Scientist: What surface does the binder cover on this target, an AsnC family transcriptional regulator from Halobacteria?

The target sequence is MSEVALDDIDRGILFLLQNDARNITIAEIAEGVNVAASTVRNRIEDMEENGVIEGYSPKIDYEKANYPLHVLFVCSASANEREKLAAGILDQHGVVDVREMLTSKRNIYVEVVATDTRDLTEITNEFTSIGFSIESSEIITNHYTRPWAEFEFEEAEN

The starting minibinder, 66 residues long, is SFSGYTFLELLQMFLTAQIKAQKVRKKMEEDDGEDGEELEEELRFLEEMIKELKVAINERIREKFQ

Computed backbone of the complex, before any changes:
């Protein structure tokens, strides 16, 4: 368990990483938060080890990656089985994201990518076979994200 | 032919029909035969529509991605 909450240096590091983790260098981060490069490396390692940073992944345009079918399935699973089913569904072909909700129905949202209708049908058949009830579906056309504004490092904090 | 529909409309129609067909199949498994012939006929219509939608959607995918 972490004893200490994140400080302004940690938050500034997170902000810069959320903006561009792939191209930013340790030196650039260190300049941005006004500390030594060794401090930045240690803070990043600490946040990775304690789970504040869960990992790094690219944002993917799946249509350009040849997965033109991009669908959000709204499913229901019983409360007793929900956690196990959610973990199992992440291992299924084509599943890229799973979110659990506290409601009694429509409590599992599964984001899926597929190459064609046969691929998509195989994926949805697997949902049924493991015990999910598919309630509805939505086609995903766009998504937009940005860094969390509370992580922004400002000169007033120095 | 589904020439008047967009790709997204076809995909939505396919997903809706597929979910409905799965619900009909579940009812048929639970039905003691009272509505079995009606359910079988509904399933046949849904499966035929799904088959046609698959062709139309996959054709649009091929045209778009070459």
């Amino acid at each position: 368990m972490s004893e200490v909450a994140l400080d302004d240096i940690d938050r500034g590091i997170l902000f810069l990483l959320q903006n561009d983790a792939r191209n930013i260098t340790i030196a650039e981060i260190a300049e941005g938060v006004n500390v030594a490069a060794s401090t930045v490396r240690n803070r990043i390692e600490d946040m990775e080890e304690n789970g504040v940073i869960e990992g790094y992944s690219p944002k993917i345009d799946y249509e350009k990656a040849n997965y033109p079918l991009h669908v959000l399935f709204v499913c229901s699973a019983s409360a007793n089985e929900r956690e196990k089913l959610a973990a199992g569904i992440l291992d299924q072909h084509g599943v890229v994201d799973v979110r659990e909700m506290l409601t009694s129905k429509r409590n599992i949202y599964v984001e899926v990518v597929a190459t064609d209708t046969r691929d998509l049908t195989e994926i949805t058949n697997e949902f049924t076979s493991i015990g999910f009830s598919i309630e509805s579906s939505e086609i995903i056309t766009n998504h937009y994200t940005r860094p969390w504004a509370e992580f922004e490092f400002e000169e007033a904090e120095n | 032919s589904f020439s008047g529909y967009t790709f997204l409309e076809l995909l939505q129609m396919f997903l809706t029909a597929q979910i409905k067909a799965q619900k009909v199949r579940k009812k048929m498994e639970e039905d003691d035969g009272e509505d079995g012939e009606e359910l079988e006929e509904e399933l046949r219509f849904l499966e035929e529509m799904i088959k046609e939608l698959k062709v139309a959607i996959n054709e649009r995918i091929r045209e778009k991605f070459q």

Colleague: Its two helices cover a hydrophobic patch formed by the target's strand residues L69, V71, F73 and I139, a neighboring threonine-rich helix, and the area around E63 and P68. All structures and binding effects here are model predictions, so experiments might show something different.

Scientist: What does N58→D do? The binder's N58, in helix 2, hydrogen-bonds to the target's T117, including its backbone.

Colleague: It is predicted to boost binding, and becomes the incumbent. D58 keeps that bonding and nestles against T117. A carboxylate is probably a better acceptor than an amide here.

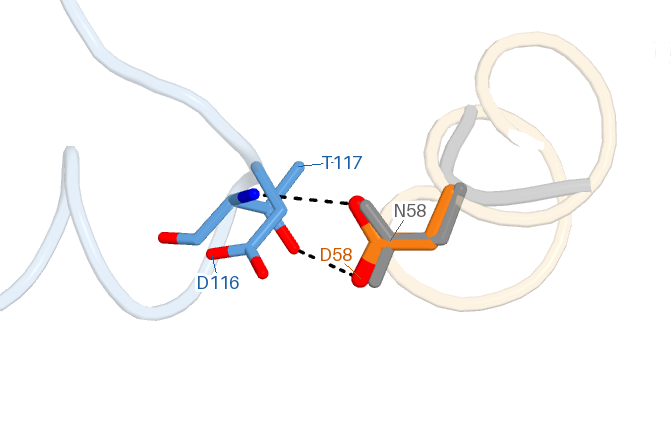
N58→D beside the target's D116 and T117, with the old side chain gray, the new one orange and target residues blue. Dashes in these pictures mark polar contacts in a single prediction; the text counts only contacts that most of the models share.

Scientist: And F65→Y? That helix 2 ring rests on the target's E63 and P68.

Colleague: Predicted binding is about unchanged, so F65 stays. Tyrosine retains P68 and hydrogen-bonds to the E63 backbone, perhaps only repaying the water its hydroxyl gives up.

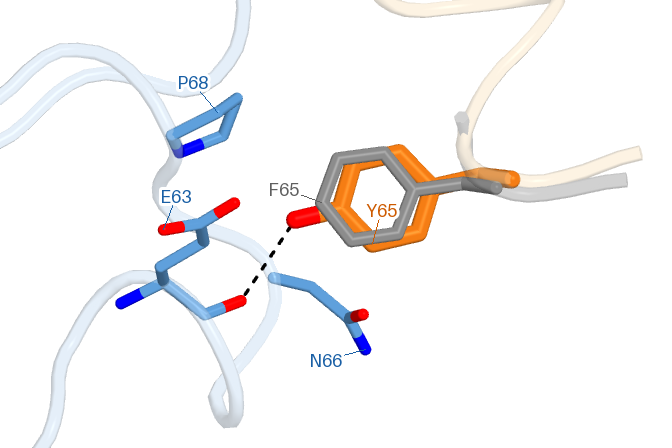
F65→Y with the target's E63, N66 and P68.

Scientist: What about Q12→F + F14→L + K54→V + I57→E? Q12 lies against the target's I139, and the other three against T117.

Colleague: This mutant is predicted to diminish binding. F12 only grazes I139, the others still meet T117, and the binder's F7 gains P68. A smaller side chain at 14 or an acid at 57 may be costly, but the effects cannot be separated.

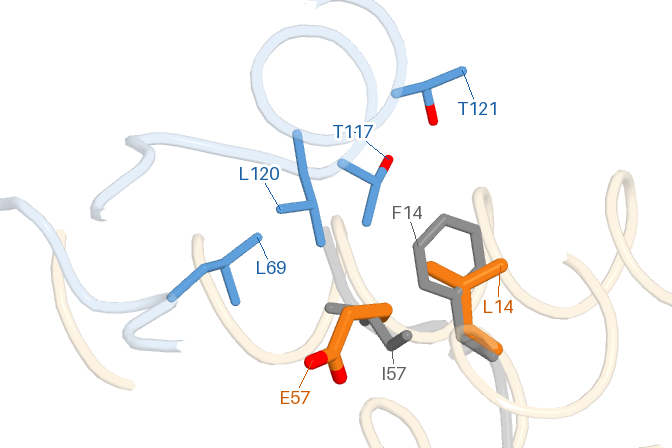
F14→L and I57→E near the target's L69, T117, L120 and T121.

Scientist: Take L15→V + Q22→H, in helix 1. L15 contacts the target's V71, F73, S137 and I139, while Q22 brushes T124, T128 and I134.

Colleague: Binding is expected to hold level, and the incumbent stands. V15 loses I139, H22 settles against T128, and the binder's Q12 gains a hydrogen bond to S137. Loss and gain may cancel.

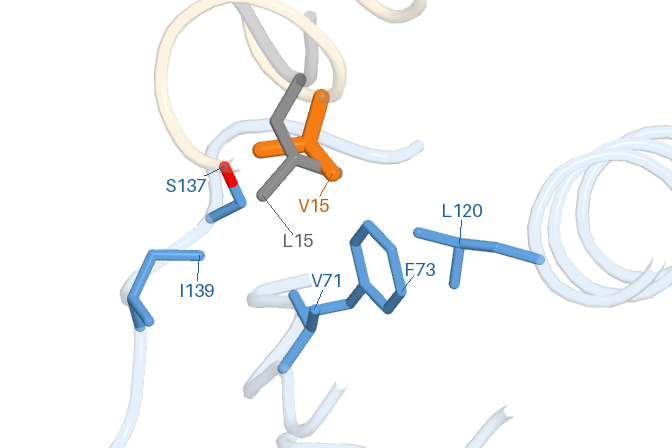
L15→V among the target's V71, F73, L120, S137 and I139.

Scientist: How does Q22→Y + D58→K fare? Q22 has those light contacts, and D58 bonds to the target's T117.

Colleague: The pair is predicted to diminish binding. The binder cannot be placed reliably, so any explanation is tentative: lysine cannot accept hydrogen bonds as aspartate does, and tyrosine may be too bulky.

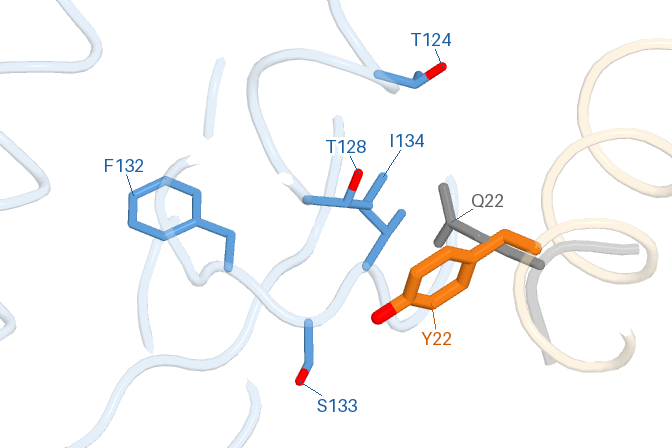
Q22→Y near the target's T124, T128, F132, S133 and I134.

Scientist: And K26→R? K26, in helix 1, has no consistent partner on the target.

Colleague: It makes little difference to predicted binding and is not kept. R26 just skims the target's S133, probably too lightly to matter.

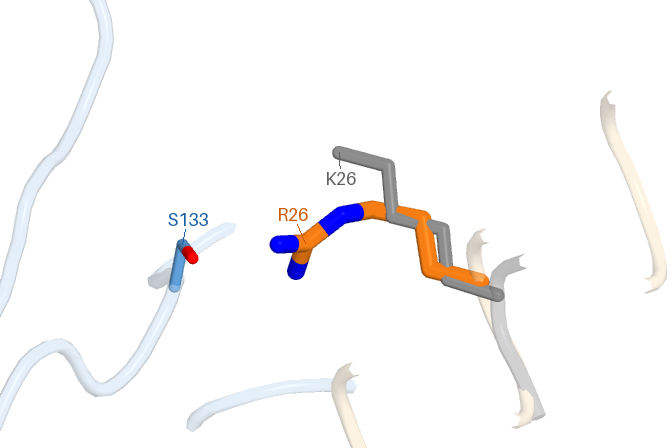
K26→R beside the target's S133.

Scientist: What happens with Q18→N? Q18 hydrogen-bonds from helix 1 to the target's T121.

Colleague: Computed binding stays much the same, and Q18 remains. The shorter asparagine makes no lasting contact, which suggests that the bond contributes little.

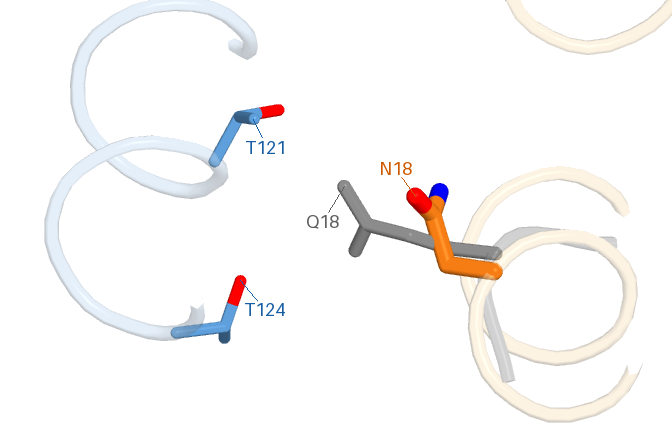
Q18→N with the target's T121 and T124.

Scientist: Consider F7→L + L11→I. Both old residues touch the target's L69, and L11 also meets I139.

Colleague: Together they are predicted to diminish binding. I11 keeps both partners, but L7 loses L69, and the binder's I61 loses D116. Leucine may lack the ring's reach, though isoleucine's different branching could also matter.

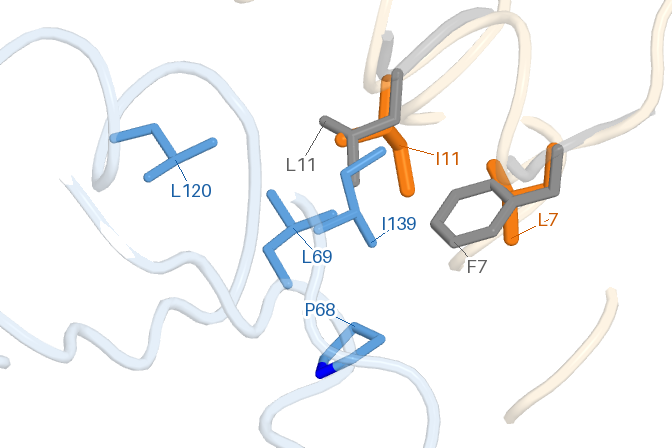
F7→L and L11→I near the target's P68, L69, L120 and I139.

Scientist: What of Q12→R + Q22→H? Q12 sits against the target's I139, and Q22 is loosely in touch with T124, T128 and I134.

Colleague: The prediction is a boost to binding, and both join the incumbent. R12 keeps I139, hydrogen-bonds to S137, backbone included, and forms a salt bridge with E138. H22 lies against N125 and T128. A long, positive donor seems suited to this acidic stretch of strand, but neither mutation is tested alone.

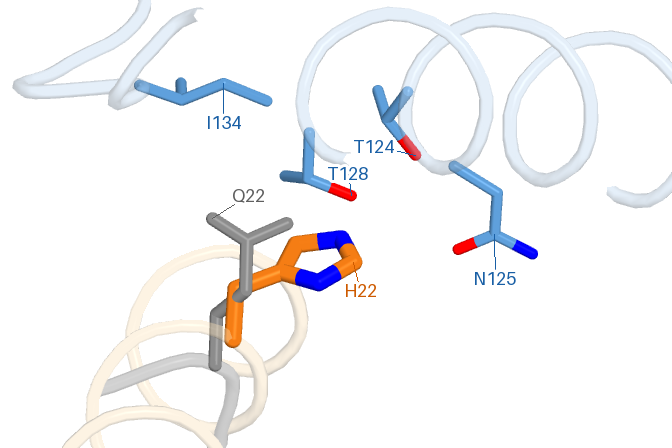
Q22→H with the target's T124, N125, T128 and I134.

Scientist: And F7→Q + L11→G + L15→A + K54→M? Between them, the first three cover the target's L69, V71, F73, S137 and I139. K54 touches T117.

Colleague: Those are predicted to diminish binding sharply. No dependable bound arrangement emerges. Stripping large nonpolar side chains probably leaves the hydrophobic patch uncovered, and glycine may also loosen helix 1.

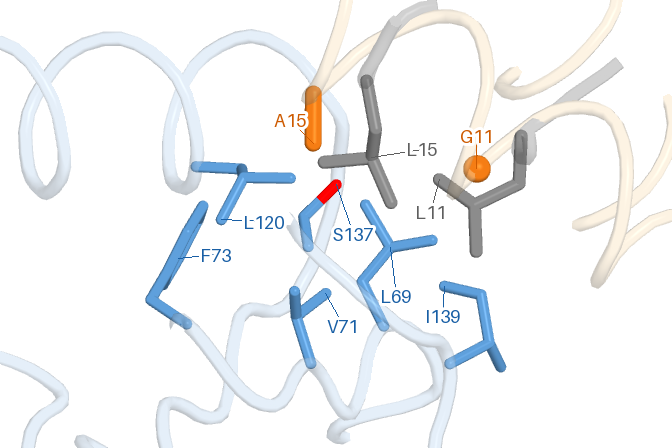
L11→G and L15→A facing the target's L69, V71, F73, L120, S137 and I139.

Scientist: How about F65→Y on the present incumbent, where F65 contacts the target's N66 and P68?

Colleague: Again predicted binding hardly moves, and F65 is retained. Y65 touches P68 and E63 and hydrogen-bonds to the latter. Either ring seems adequate.

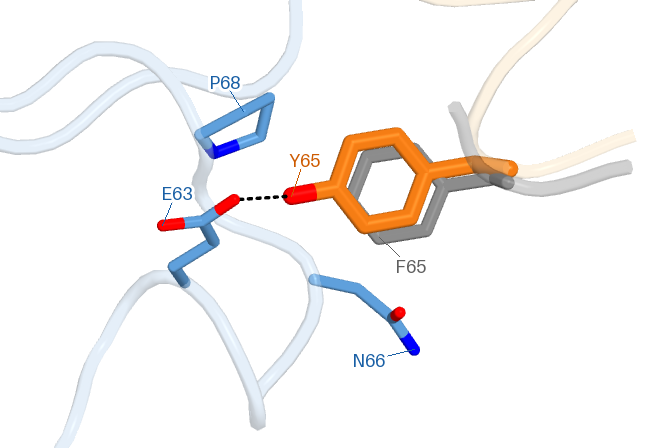
F65→Y beside the target's E63, N66 and P68.

Scientist: And Q18→L, replacing the glutamine bonded to the target's T121?

Colleague: Leucine is predicted to boost binding and is carried forward. It fits against T121 and T124, and the binder's H22 now touches and hydrogen-bonds to T124, although I61 loses D116. Threonines have methyl groups as well as hydroxyls, and covering them apparently offers more than the dispensable bond to T121.

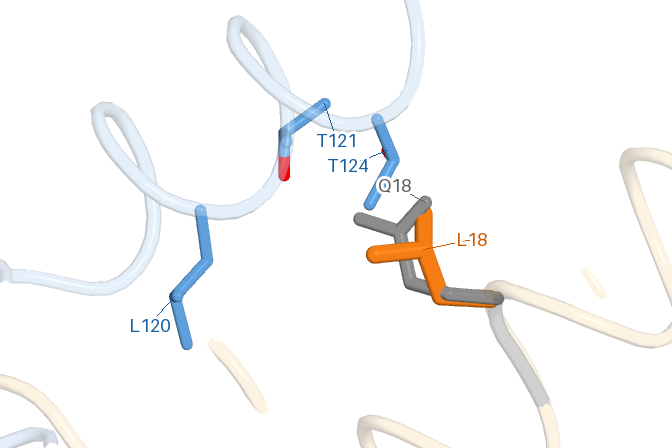
Q18→L with the target's L120, T121 and T124.

Scientist: What about G4→D + K54→G + K64→Y + F65→Y? In the incumbent, loop residue G4 and helix 2 residue K64 have no stable target contacts. K54 meets T117, and F65 meets E63 and P68.

Colleague: This combination is predicted to boost binding and becomes the incumbent. D4 still has no partner, while the G54 backbone hydrogen-bonds to T117. Y64 leans on and bonds to E63, and Y65 bonds to the E63 backbone while touching N66 and P68. Elsewhere, the binder's L8 gains T141, L15 loses S137, and D58 comes against the like-charged D116. A closer fit of helix 2 may explain the gain. F65→Y alone is neutral, and none of the others is isolated.

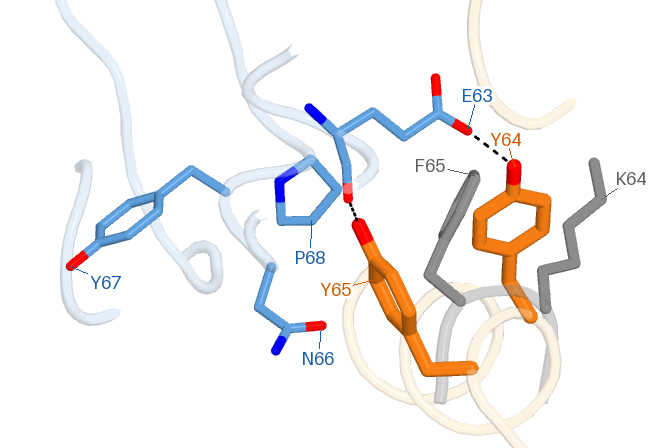
K64→Y and F65→Y near the target's E63, N66, Y67 and P68.

Scientist: Take L8→I + F14→N + I19→T + K23→Y. On the target, L8 touches T141, F14 covers T117 and L120, and I19 meets I134, S136 and S137. K23 rests on E135 and bonds to its backbone.

Colleague: The models have this mutant diminishing binding greatly. I8 shifts to I139, N14 and T19 make only glancing contacts, and Y23 loses E135. Smaller, polar residues at 14 and 19 probably cover the surface poorly, though the blame cannot be apportioned.

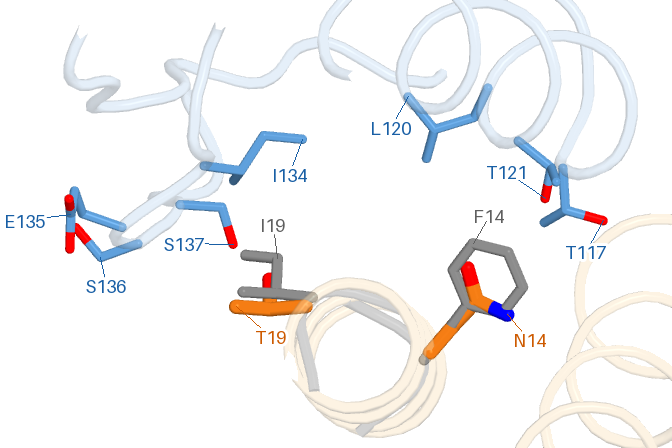
F14→N and I19→T near the target's T117, L120, T121, I134, E135, S136 and S137.

Scientist: And F14→M + L18→N? F14 spans the target's T117 and L120, and L18 spans T121 and T124.

Colleague: Predicted binding is much diminished. M14 keeps only T117, and N18 disengages. The binder's L15 regains S137, but R12 loses a hydrogen bond to it, I19 loses touch with it, and H22 loses its bond to T124. Nonpolar cover over the target's helix may steady the surrounding contacts.

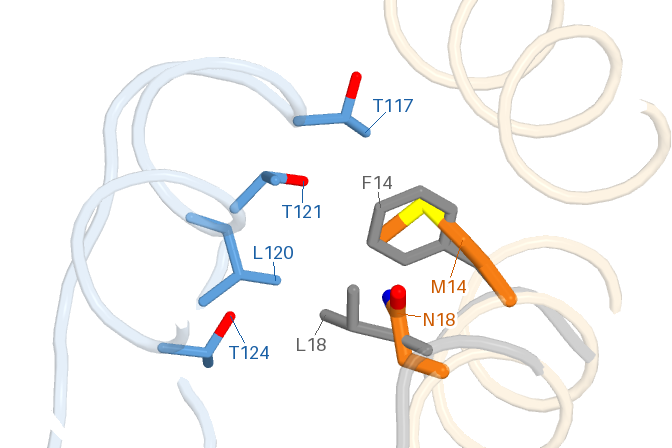
F14→M and L18→N with the target's T117, L120, T121 and T124.

Scientist: What does K26→F do? K26 now hydrogen-bonds to the target's S133.

Colleague: Binding is predicted to be essentially unaffected, so K26 stays. F26 finds no regular partner, suggesting that this peripheral bond matters little.

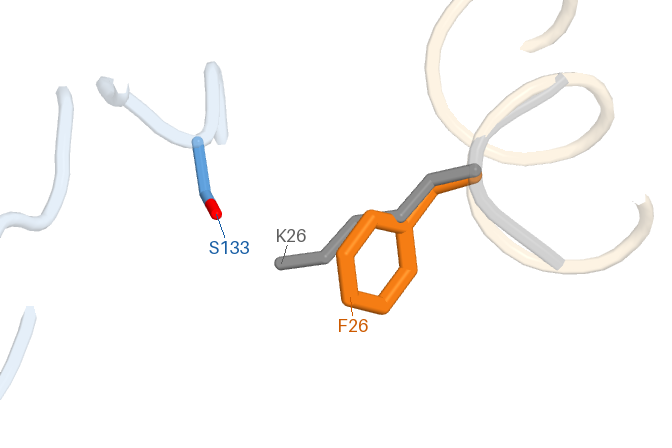
K26→F beside the target's S133.

Scientist: Which design comes out best overall?

Colleague: The one carrying G4→D + Q12→R + Q18→L + Q22→H + K54→G + N58→D + K64→Y + F65→Y. It is predicted to bind far better than the start, with a confidently modelled interface.

Its sequence is SFSDYTFLELLRMFLTALIKAHKVRKKMEEDDGEDGEELEEELRFLEEMIKELGVAIDERIREYYQ

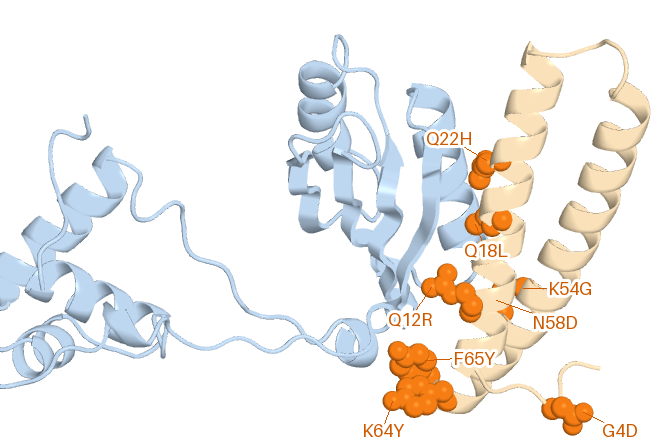
The whole final complex, with the target pale blue, the binder pale orange and side chains that differ from the start as orange spheres.

Scientist: So what does this target want from a binder?

Colleague: The predictions favor a nonpolar face on helix 1: F7, L11 and L15 over the target's hydrophobic strand patch, F14 and L18 against its helix, and I19 by I134. Around that face, they favor R12 reaching S137 and E138, together with H22 near T124 and T128. On helix 2, they favor aspartate at 58 accepting hydrogen bonds from T117 and, as part of a group, glycine at 54 and tyrosines at 64 and 65 by E63. Position 26 tolerates varied side chains.

They disfavor mutants that shrink several nonpolar residues or make them polar, and the pairing of lysine at 58 with tyrosine at 22. An extra hydrogen bond at the rim is not enough by itself to raise predicted binding.